The target is a WG repeat-containing protein from Eubacteriales.

Target sequence, possibly a single domain: MKTLKKYDSFNSRRYGNPWVAIVSKDGKIDFTCKIGGYTGAYNKGEAGELYVSDPIEGAVYAYGQKDFRGKNGGYEYVQYINGHFMPVDKSNLSLALSNKK

Starting nanobody, numbered sequentially along the chain: QVQLQESGGGLVQPGGSLRLSCAASGDTSNIFSVGWYRQAPGHQRELVAVKLRNGDTYYTESVKGRFTISRDNARKMVYLQMNSLKPEDTAVYYCNANPLYSSGTRLRPEKYWGQGTQVTVSS

Predicted complex (target, then binder):
């Protein structure tokens, strides 16, 4: 289990639950694959950590919150490199996916 | 529950090839990824290759271009084709399967492991 993001608290009724998913090599986000989770009681807005259970070297992950993923509540990309989640700018996503190890 | 059994290890000269096989039995419907790890004496177990259920593959840098992971879902088999073998590839190779986690739970389901197969590349 490796922490991707820490949340002090959140309003789950307004912002939805924290989520993480792997990004396929073709750039699609597979929301059906449960590859991680949140350590808090997200339905009650409790503090916690968003994690990936078994991160893969070179894989790209997306994370965010459901229901409010508009321009102000969108989602972020990270790549798992040398044991760390490194931010991936959206403009560099195709390169990050093509260089997966 | 899933049981994994490896085969295909052995002694090979540098530059040679081996194909490892991993037979899975039991209920494989909840498997997110399959893969191969290896462990040399005095070293930690390291990821070699992984294949996700969506078909994407990932390799550690030292084997990229030489090793190929593949899967036969109908026969419940996972393979590792190892080409251009080097002495540093000498290790016990383990087949691995990772189940999906349930939504909204803190469960850390156990990974499934085979018992390992020895690969020795002698100069």
């Amino acid at each position: 289990m490796k922490t991707l993001k820490k949340y002090d608290s959140f309003n789950s009724r307004r912002y939805g639950n924290p989520w993480v998913a792997i990004v396929s090599k073709d750039g699609k986000i597979d929301f059906t694959c449960k590859i991680g989770g949140y350590t808090g009681a997200y339905n009650k807005g409790e503090a916690g950590e968003l994690y990936v259970s078994d991160p893969i070297e070179g894989a790209v992950y997306a994370y965010g919150q459901k229901d409010f993923r508009g321009k102000n509540g969108g989602y972020e990309y990270v790549q798992y490199i040398n044991g760390h989640f490194m931010p991936v700018d959206k403009s560099n996503l195709s390169l990050a996916l093509s260089n997966k190890k | 529950q899933v049981q994994l059994q490896e085969s295909g290890g052995g002694l090979v000269q540098p530059g040679g090839s081996l194909r490892l096989s991993c037979a899975a039995s039991g209920d494989t419907s909840n498997i997110f990824s399959v893969g191969w790890y290896r462990q040399a004496p005095g070293h930690q177990r390291e990821l070699v290759a992984v294949k996700l259920r969506n078909g994407d593959t990932y390799y550690t840098e030292s084997v990229k271009g030489r090793f190929t992971i593949s899967r036969d879902n109908a026969r419940k088999m996972v393979y590792l084709q190892m080409n251009s073998l080097k002495p540093e590839d000498t290790a016990v190779y383990y087949c691995n399967a990772n189940p999906l986690y349930s939504s909204g739970t803190r469960l850390r389901p156990e990974k499934y492991w085979g018992q390992g197969t020895q690969v020795t590349v002698s100069s």

All structures and effects on binding described here were computed, and none has been tested experimentally.

Carrying Tyr101→Trp and Leu107→Trp in CDR3, the nanobody formed a complex that appeared more stable than the starting one. Tyr101 had lain against the target's Lys34, Ile35 and Ser53, hydrogen-bonding to Ser53 and the Lys34 backbone. The tryptophan gave up those bonds and spread over Gly36, Gly37, Tyr51 and Ser53, where glycines may leave room for a broad ring. Position 107 made no lasting contact either way. Elsewhere, binder Asn54 gained a hydrogen bond to target Asp30, and binder Arg108 a salt bridge to target Asp54. Both substitutions were carried forward in this design, now the incumbent.

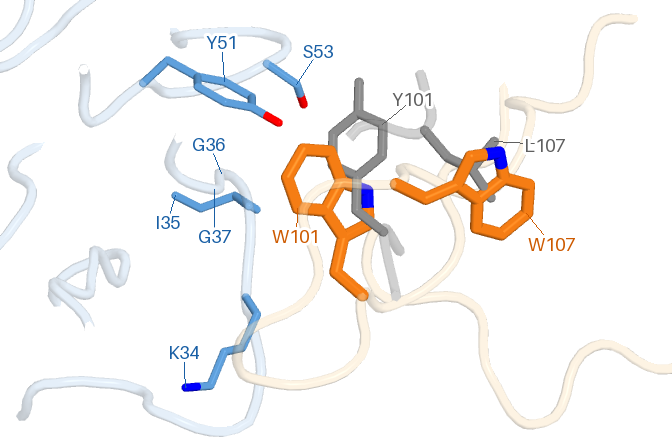
Tyr101→Trp and Leu107→Trp with target Lys34 to Gly37, Tyr51 and Ser53, showing old side chains in gray, new ones in orange and target residues in blue. Dashes in these pictures mark polar contacts in a single prediction; only those that persist from model to model count as bonds in the text.

With Arg53→Val in CDR2, the binder plausibly bound far worse than the incumbent. The arginine had only grazed the target's Thr32 and Cys33, yet the valine variant could not be placed reliably on the target. Such light contacts do not explain so large a loss.

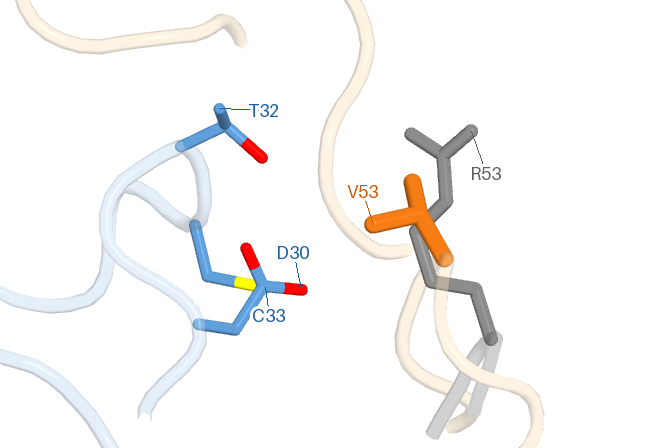
Arg53→Val beside target Asp30, Thr32 and Cys33.

Given Ser103→His in CDR3, the next design was expected to surpass the incumbent. Serine had rested on target Lys34 alone, whereas histidine also reached Cys33 and hydrogen-bonded to the Phe31 backbone, probably because its ring offers both a packing face and a polar edge. The binder shifted, its Trp101 pairing backbones with Lys34 and its Tyr58 meeting target Gly58. Binder Leu52 lost its packing on Ile22, and binder Asn54 its bond to Asp30. This design became the incumbent.

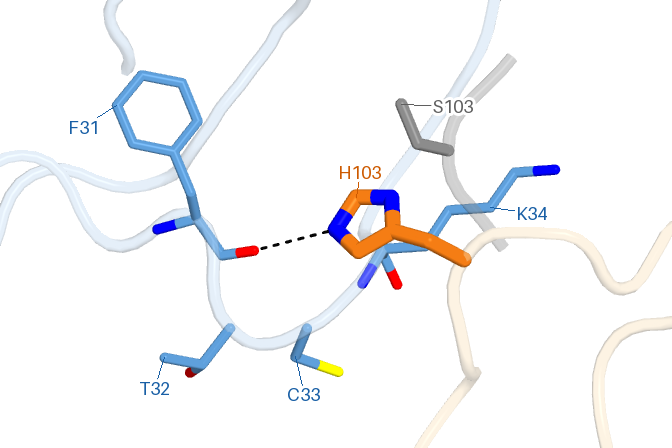
Ser103→His with target Phe31, Thr32, Cys33 and Lys34.

Leu52→Tyr and Tyr58→Leu in CDR2 were expected to lower affinity sharply. Leu52 had just brushed the target's Ile22 and Ile56, while Tyr58 had covered its Lys25, Ile56, Gly58 and Ala59. No dependable binding mode emerged, and either crowding at 52 or the missing ring at 58 could have been responsible.

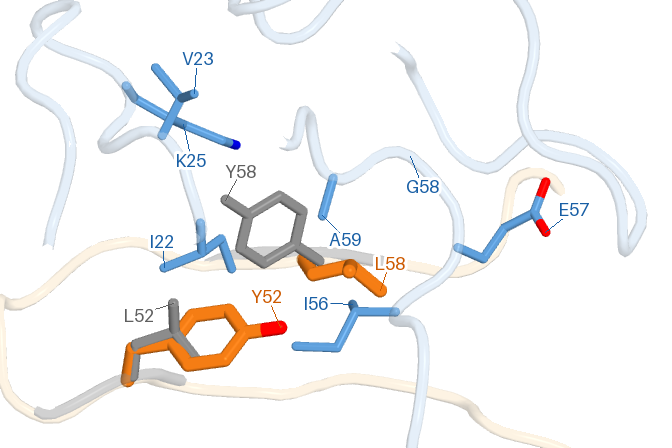
Leu52→Tyr and Tyr58→Leu overlaid on the earlier pose, near target Ile22, Lys25 and Ile56 to Ala59.

Introducing Tyr58→Lys and Trp101→Ile greatly lowered predicted affinity. This removed the CDR2 ring from the target's Ile56 patch and the CDR3 ring from its Lys34 and Ile35. Neither replacement offers a flat face, but with both changed and no credible complex, the loss could not be apportioned.

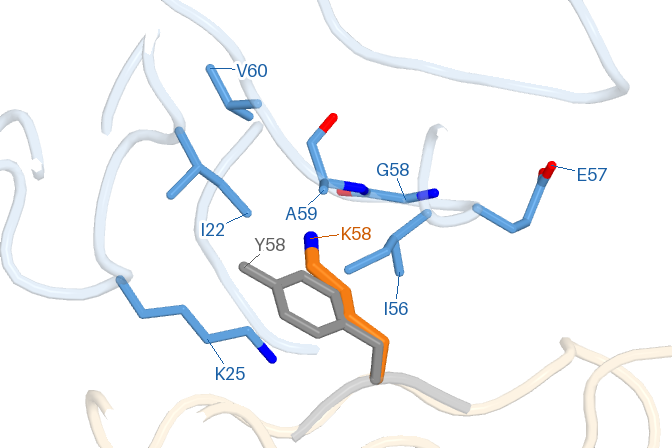
Tyr58→Lys overlaid on the earlier pose, near target Lys25 and Ile56 to Val60.

With Tyr58→Gln alone, modeled binding weakened severely, and the nanobody found no convincing position. Glutamine can hydrogen-bond, but it is flexible and probably a poor replacement for a ring lying across target Ile56, Gly58, Ala59 and the hydrocarbon stretch of Lys25.

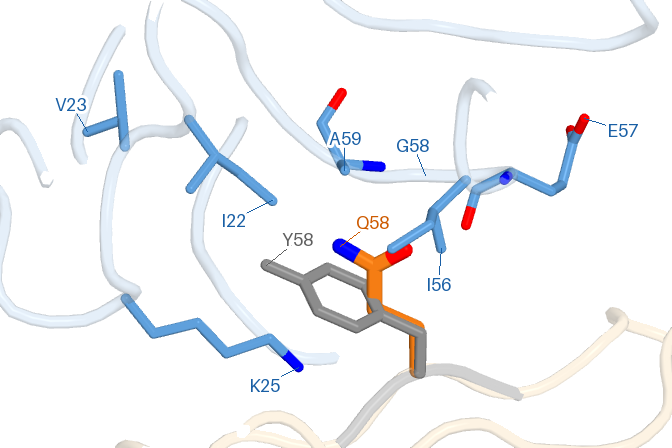
Tyr58→Gln overlaid on the earlier pose, near target Lys25 and Ile56 to Ala59.

Carrying Val50→Ser and Trp101→Val, the complex appeared much less stable than the incumbent's. Val50 in CDR2 had packed against target Ile56, and Trp101 against Lys34 and Ile35. Both substitutions removed nonpolar surface, so either might explain why no reliable structure resulted.

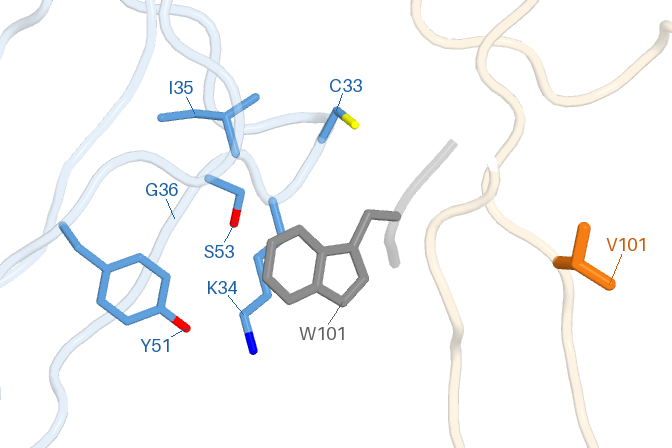
Trp101→Val overlaid on the earlier pose, near target Cys33 to Gly36, Tyr51 and Ser53.

With Trp101→Tyr and Ser102→Val in CDR3, the binder plausibly bound much more weakly. Tyrosine only skimmed target Lys34, without the tryptophan's backbone pairing, and valine lost the serine's faint contact with that lysine. The binder's His103 bond to Phe31 and Arg108 salt bridge to Asp54 also disappeared, suggesting a loosening across the loop.

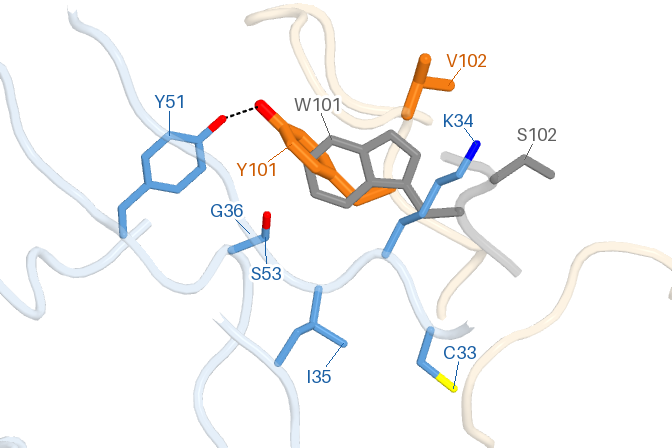
Trp101→Tyr and Ser102→Val with target Cys33 to Gly36, Tyr51 and Ser53.

Given Asp56→Asn and Tyr58→Asp in CDR2, the variant was expected to fall far short of the incumbent. Asp56 had packed on target Lys25 and hydrogen-bonded to its backbone. Asparagine might preserve such a bond, whereas a small acid seems ill suited to the largely nonpolar patch under Tyr58. The variant's placement was too uncertain to check either idea.

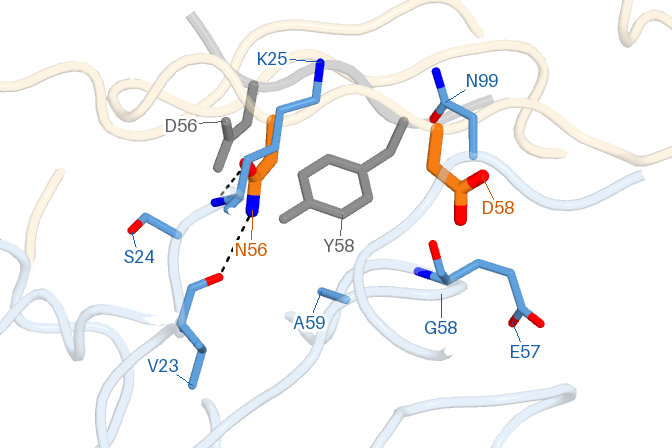
Asp56→Asn and Tyr58→Asp near target Val23 to Lys25 and Glu57 to Ala59.

His103→Ser and Arg108→Tyr in CDR3 were expected to cost a great deal of affinity. They removed the side chain bonded to the target's Phe31 backbone and the positive charge paired with its Asp54, leaving no trustworthy pose. Serine had already been predicted to be weaker than histidine, but the tyrosine's share remained unknown.

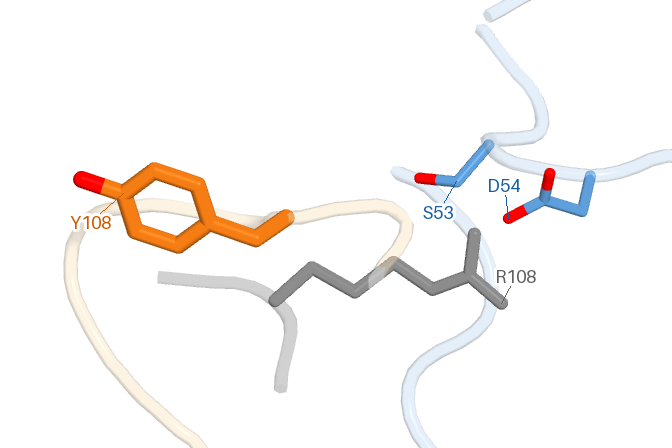
Arg108→Tyr overlaid on the earlier pose, beside target Ser53 and Asp54.

Introducing Tyr58→Phe and Trp101→Tyr lowered computed affinity steeply. Both binder positions stayed aromatic, yet the variant did not settle convincingly on either the target's Ile56 patch or its Lys34 loop. Because 101 changed too, this did not establish whether the Tyr58 hydroxyl mattered.

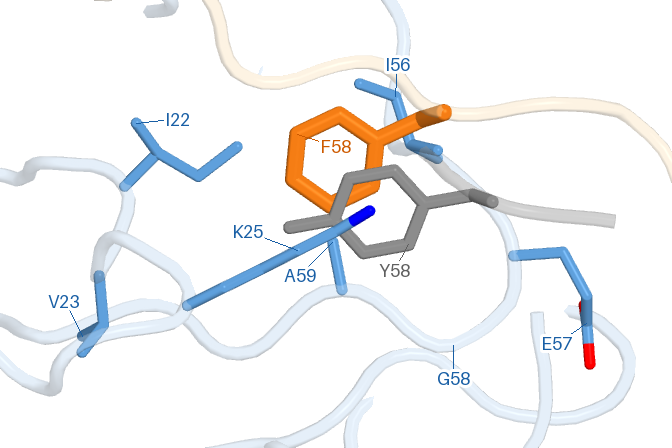
Tyr58→Phe with target Ile22, Lys25 and Ile56 to Ala59.

With Asn98→Asp in CDR3, predicted binding weakened. The asparagine had made no consistent contact, but the aspartate sat near the target's Asp54, where like charges may have repelled in this design. The binder moved, losing its Tyr58 contact with Gly58 and its His103 bond to Phe31.

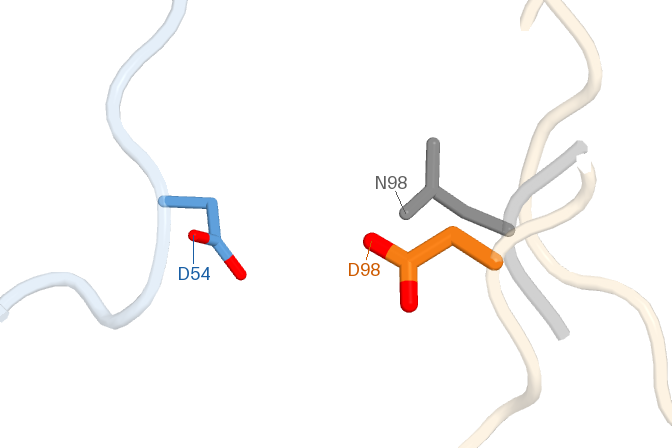
Asn98→Asp and target Asp54.

Carrying Phe32→Leu in CDR1, the complex appeared far less stable than the incumbent's. The phenylalanine had packed against target Cys33 and Ile35, and the leucine variant had no well-defined pose. Leucine is also hydrophobic, so ring size or flatness probably mattered here.

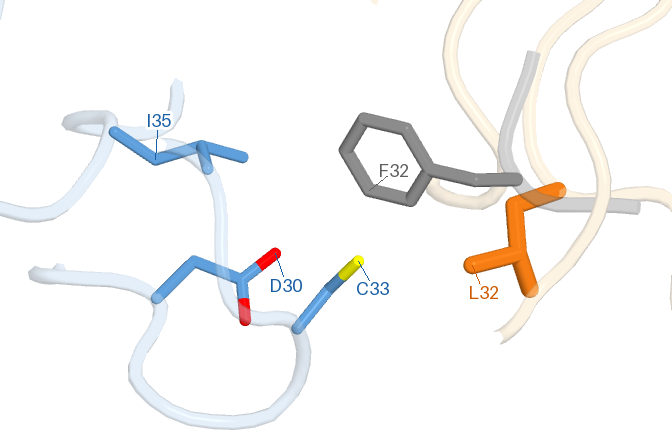
Phe32→Leu overlaid on the earlier pose, near target Asp30, Cys33 and Ile35.

With Trp101→Tyr and Ser102→Ala, the binder plausibly bound far worse, and could not be positioned with confidence. Ser102 had scarcely met target Lys34, while Trp101 had both packed against it and paired with its backbone. The shared tyrosine was therefore the likelier suspect in both this and the Ser102→Val design.

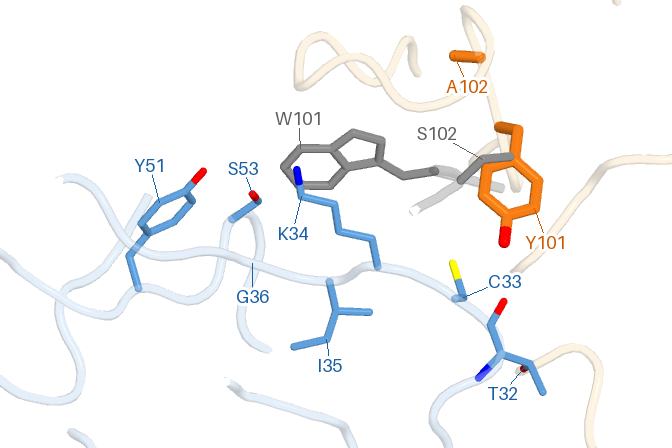
Trp101→Tyr and Ser102→Ala overlaid on the earlier pose, near target Thr32 to Gly36, Tyr51 and Ser53.

Given Trp101→Tyr alone, the variant was expected to trail the incumbent by a wide margin. The tyrosine kept only a glancing contact with target Lys34 as the binder shifted. Binder His103 lost its hold on Phe31 and Lys34, and binder Tyr58 left Gly58. Tyrosine had made the Lys34 backbone bond in the starting design, so the larger ring seemed necessary for the particular arrangement adopted with His103.

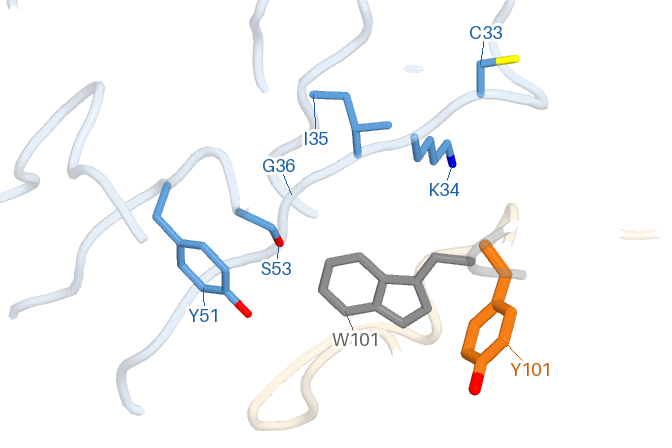
Trp101→Tyr with target Cys33 to Gly36, Tyr51 and Ser53.

Tyr58→Arg in the binder was expected to reduce affinity drastically, and it yielded no reliable complex. Arginine has a flat tip, but it would bring positive charge near target Lys25 and onto the nonpolar surface of Ile56 and Ala59. As with glutamine, a flexible polar chain apparently could not replace the ring.

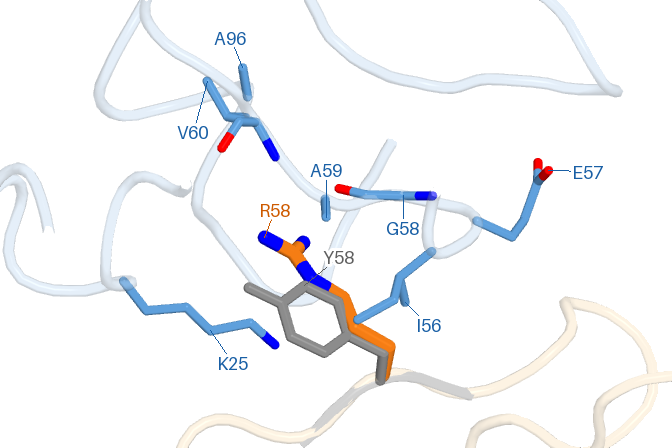
Tyr58→Arg overlaid on the earlier pose, near target Lys25, Ile56 to Val60 and Ala96.

Introducing Phe32→Leu and Leu100→Val lowered predicted affinity by a large amount. Binder Leu32 retained target Cys33 but not Ile35, and the shorter Val100 in CDR3 left Cys33 and merely grazed Lys34. In the shifted complex, binder Leu52 regained Ile22, but Tyr58 lost Gly58 and His103 lost Phe31 and Lys34. Leu32 had already fared badly alone, so the valine's effect was unclear.

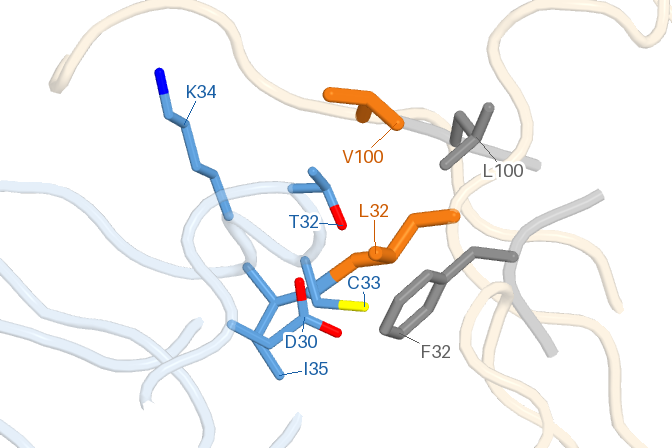
Phe32→Leu and Leu100→Val with target Asp30 and Thr32 to Ile35.

With Phe32→Trp, Asn98→Asp and Trp107→Leu, modeled binding improved over the incumbent. The new CDR1 ring packed on the target's Thr32 and Cys33 in place of Cys33 and Ile35, and binder Asn54 traded a hydrogen bond to Ser24 for one to Asp30. Position 107 still made no persistent contact, and neither did Asp98, which no longer showed its close approach to target Asp54. A larger aromatic face at 32 was an attractive explanation, although no design isolated it. All three substitutions were carried into the new incumbent.

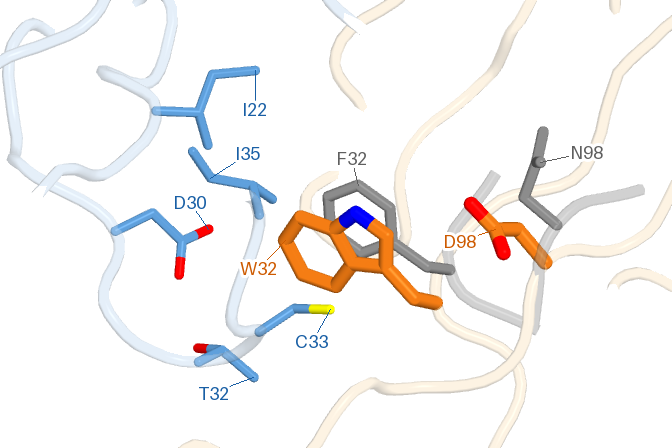
Phe32→Trp and Asn98→Asp with target Asp30, Thr32, Cys33 and Ile35.

Carrying Arg106→Val and Lys111→Gly in CDR3, the complex appeared much less stable than the incumbent's, with no convincing pose. Arg106 had hydrogen-bonded to the target's Tyr38 backbone, and Lys111 had formed a salt bridge with its Asp54. Neither new residue has a side chain capable of those interactions, though their separate costs could not be judged.

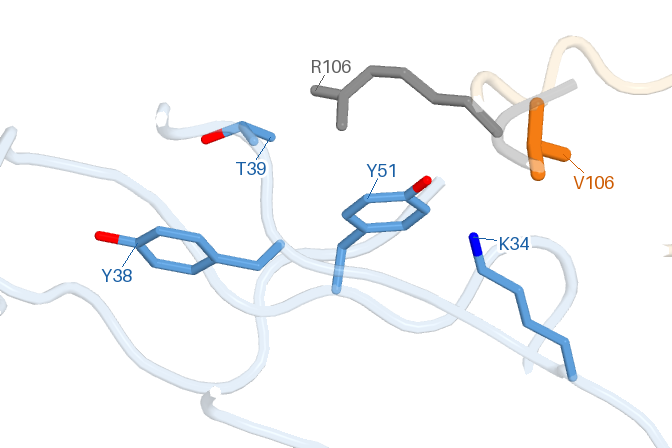
Arg106→Val overlaid on the earlier pose, near target Lys34, Tyr38, Thr39 and Tyr51.

The best design overall thus differed from the start by Phe32→Trp, Asn98→Asp, Tyr101→Trp and Ser103→His. It had a confidently modeled interface and was predicted to bind far better than the starting nanobody.

Its sequence: QVQLQESGGGLVQPGGSLRLSCAASGDTSNIWSVGWYRQAPGHQRELVAVKLRNGDTYYTESVKGRFTISRDNARKMVYLQMNSLKPEDTAVYYCNADPLWSHGTRLRPEKYWGQGTQVTVSS

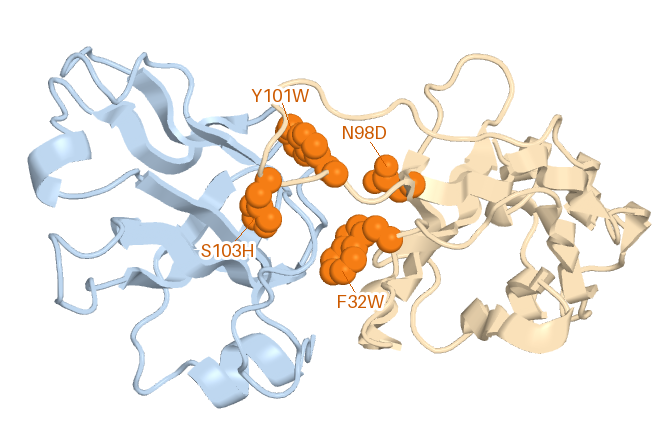
The whole final complex, with the target in pale blue, the binder in pale orange and side chains that differ from the start as orange spheres.

Against this target, the predictions favored rings packed along the stretch from Phe31 to Gly36. The clearest preferences were binder Trp101, pairing backbones with Lys34, and His103, bonding to the Phe31 backbone. A large aromatic at binder position 32 covered Cys33 together with Leu100. On the other patch, the models favored Tyr58 across target Lys25, Ile56 and Ala59, accompanied by Val50 on Ile56 and by binder Asp56 and Thr57 hydrogen-bonding to Lys25.

The best model also paired binder Arg108 and Lys111 with target Asp54, Arg106 with the Tyr38 backbone, and binder Asn54 with Asp30, although none of these was tested singly. The predictions argued against shrinking the rings at 32 or 101, putting flexible polar chains at 58, replacing Arg53 with valine, or stripping basic residues from CDR3. An acid at 98 called for caution, since it was unfavorable alone and appeared in an improved design only alongside other substitutions.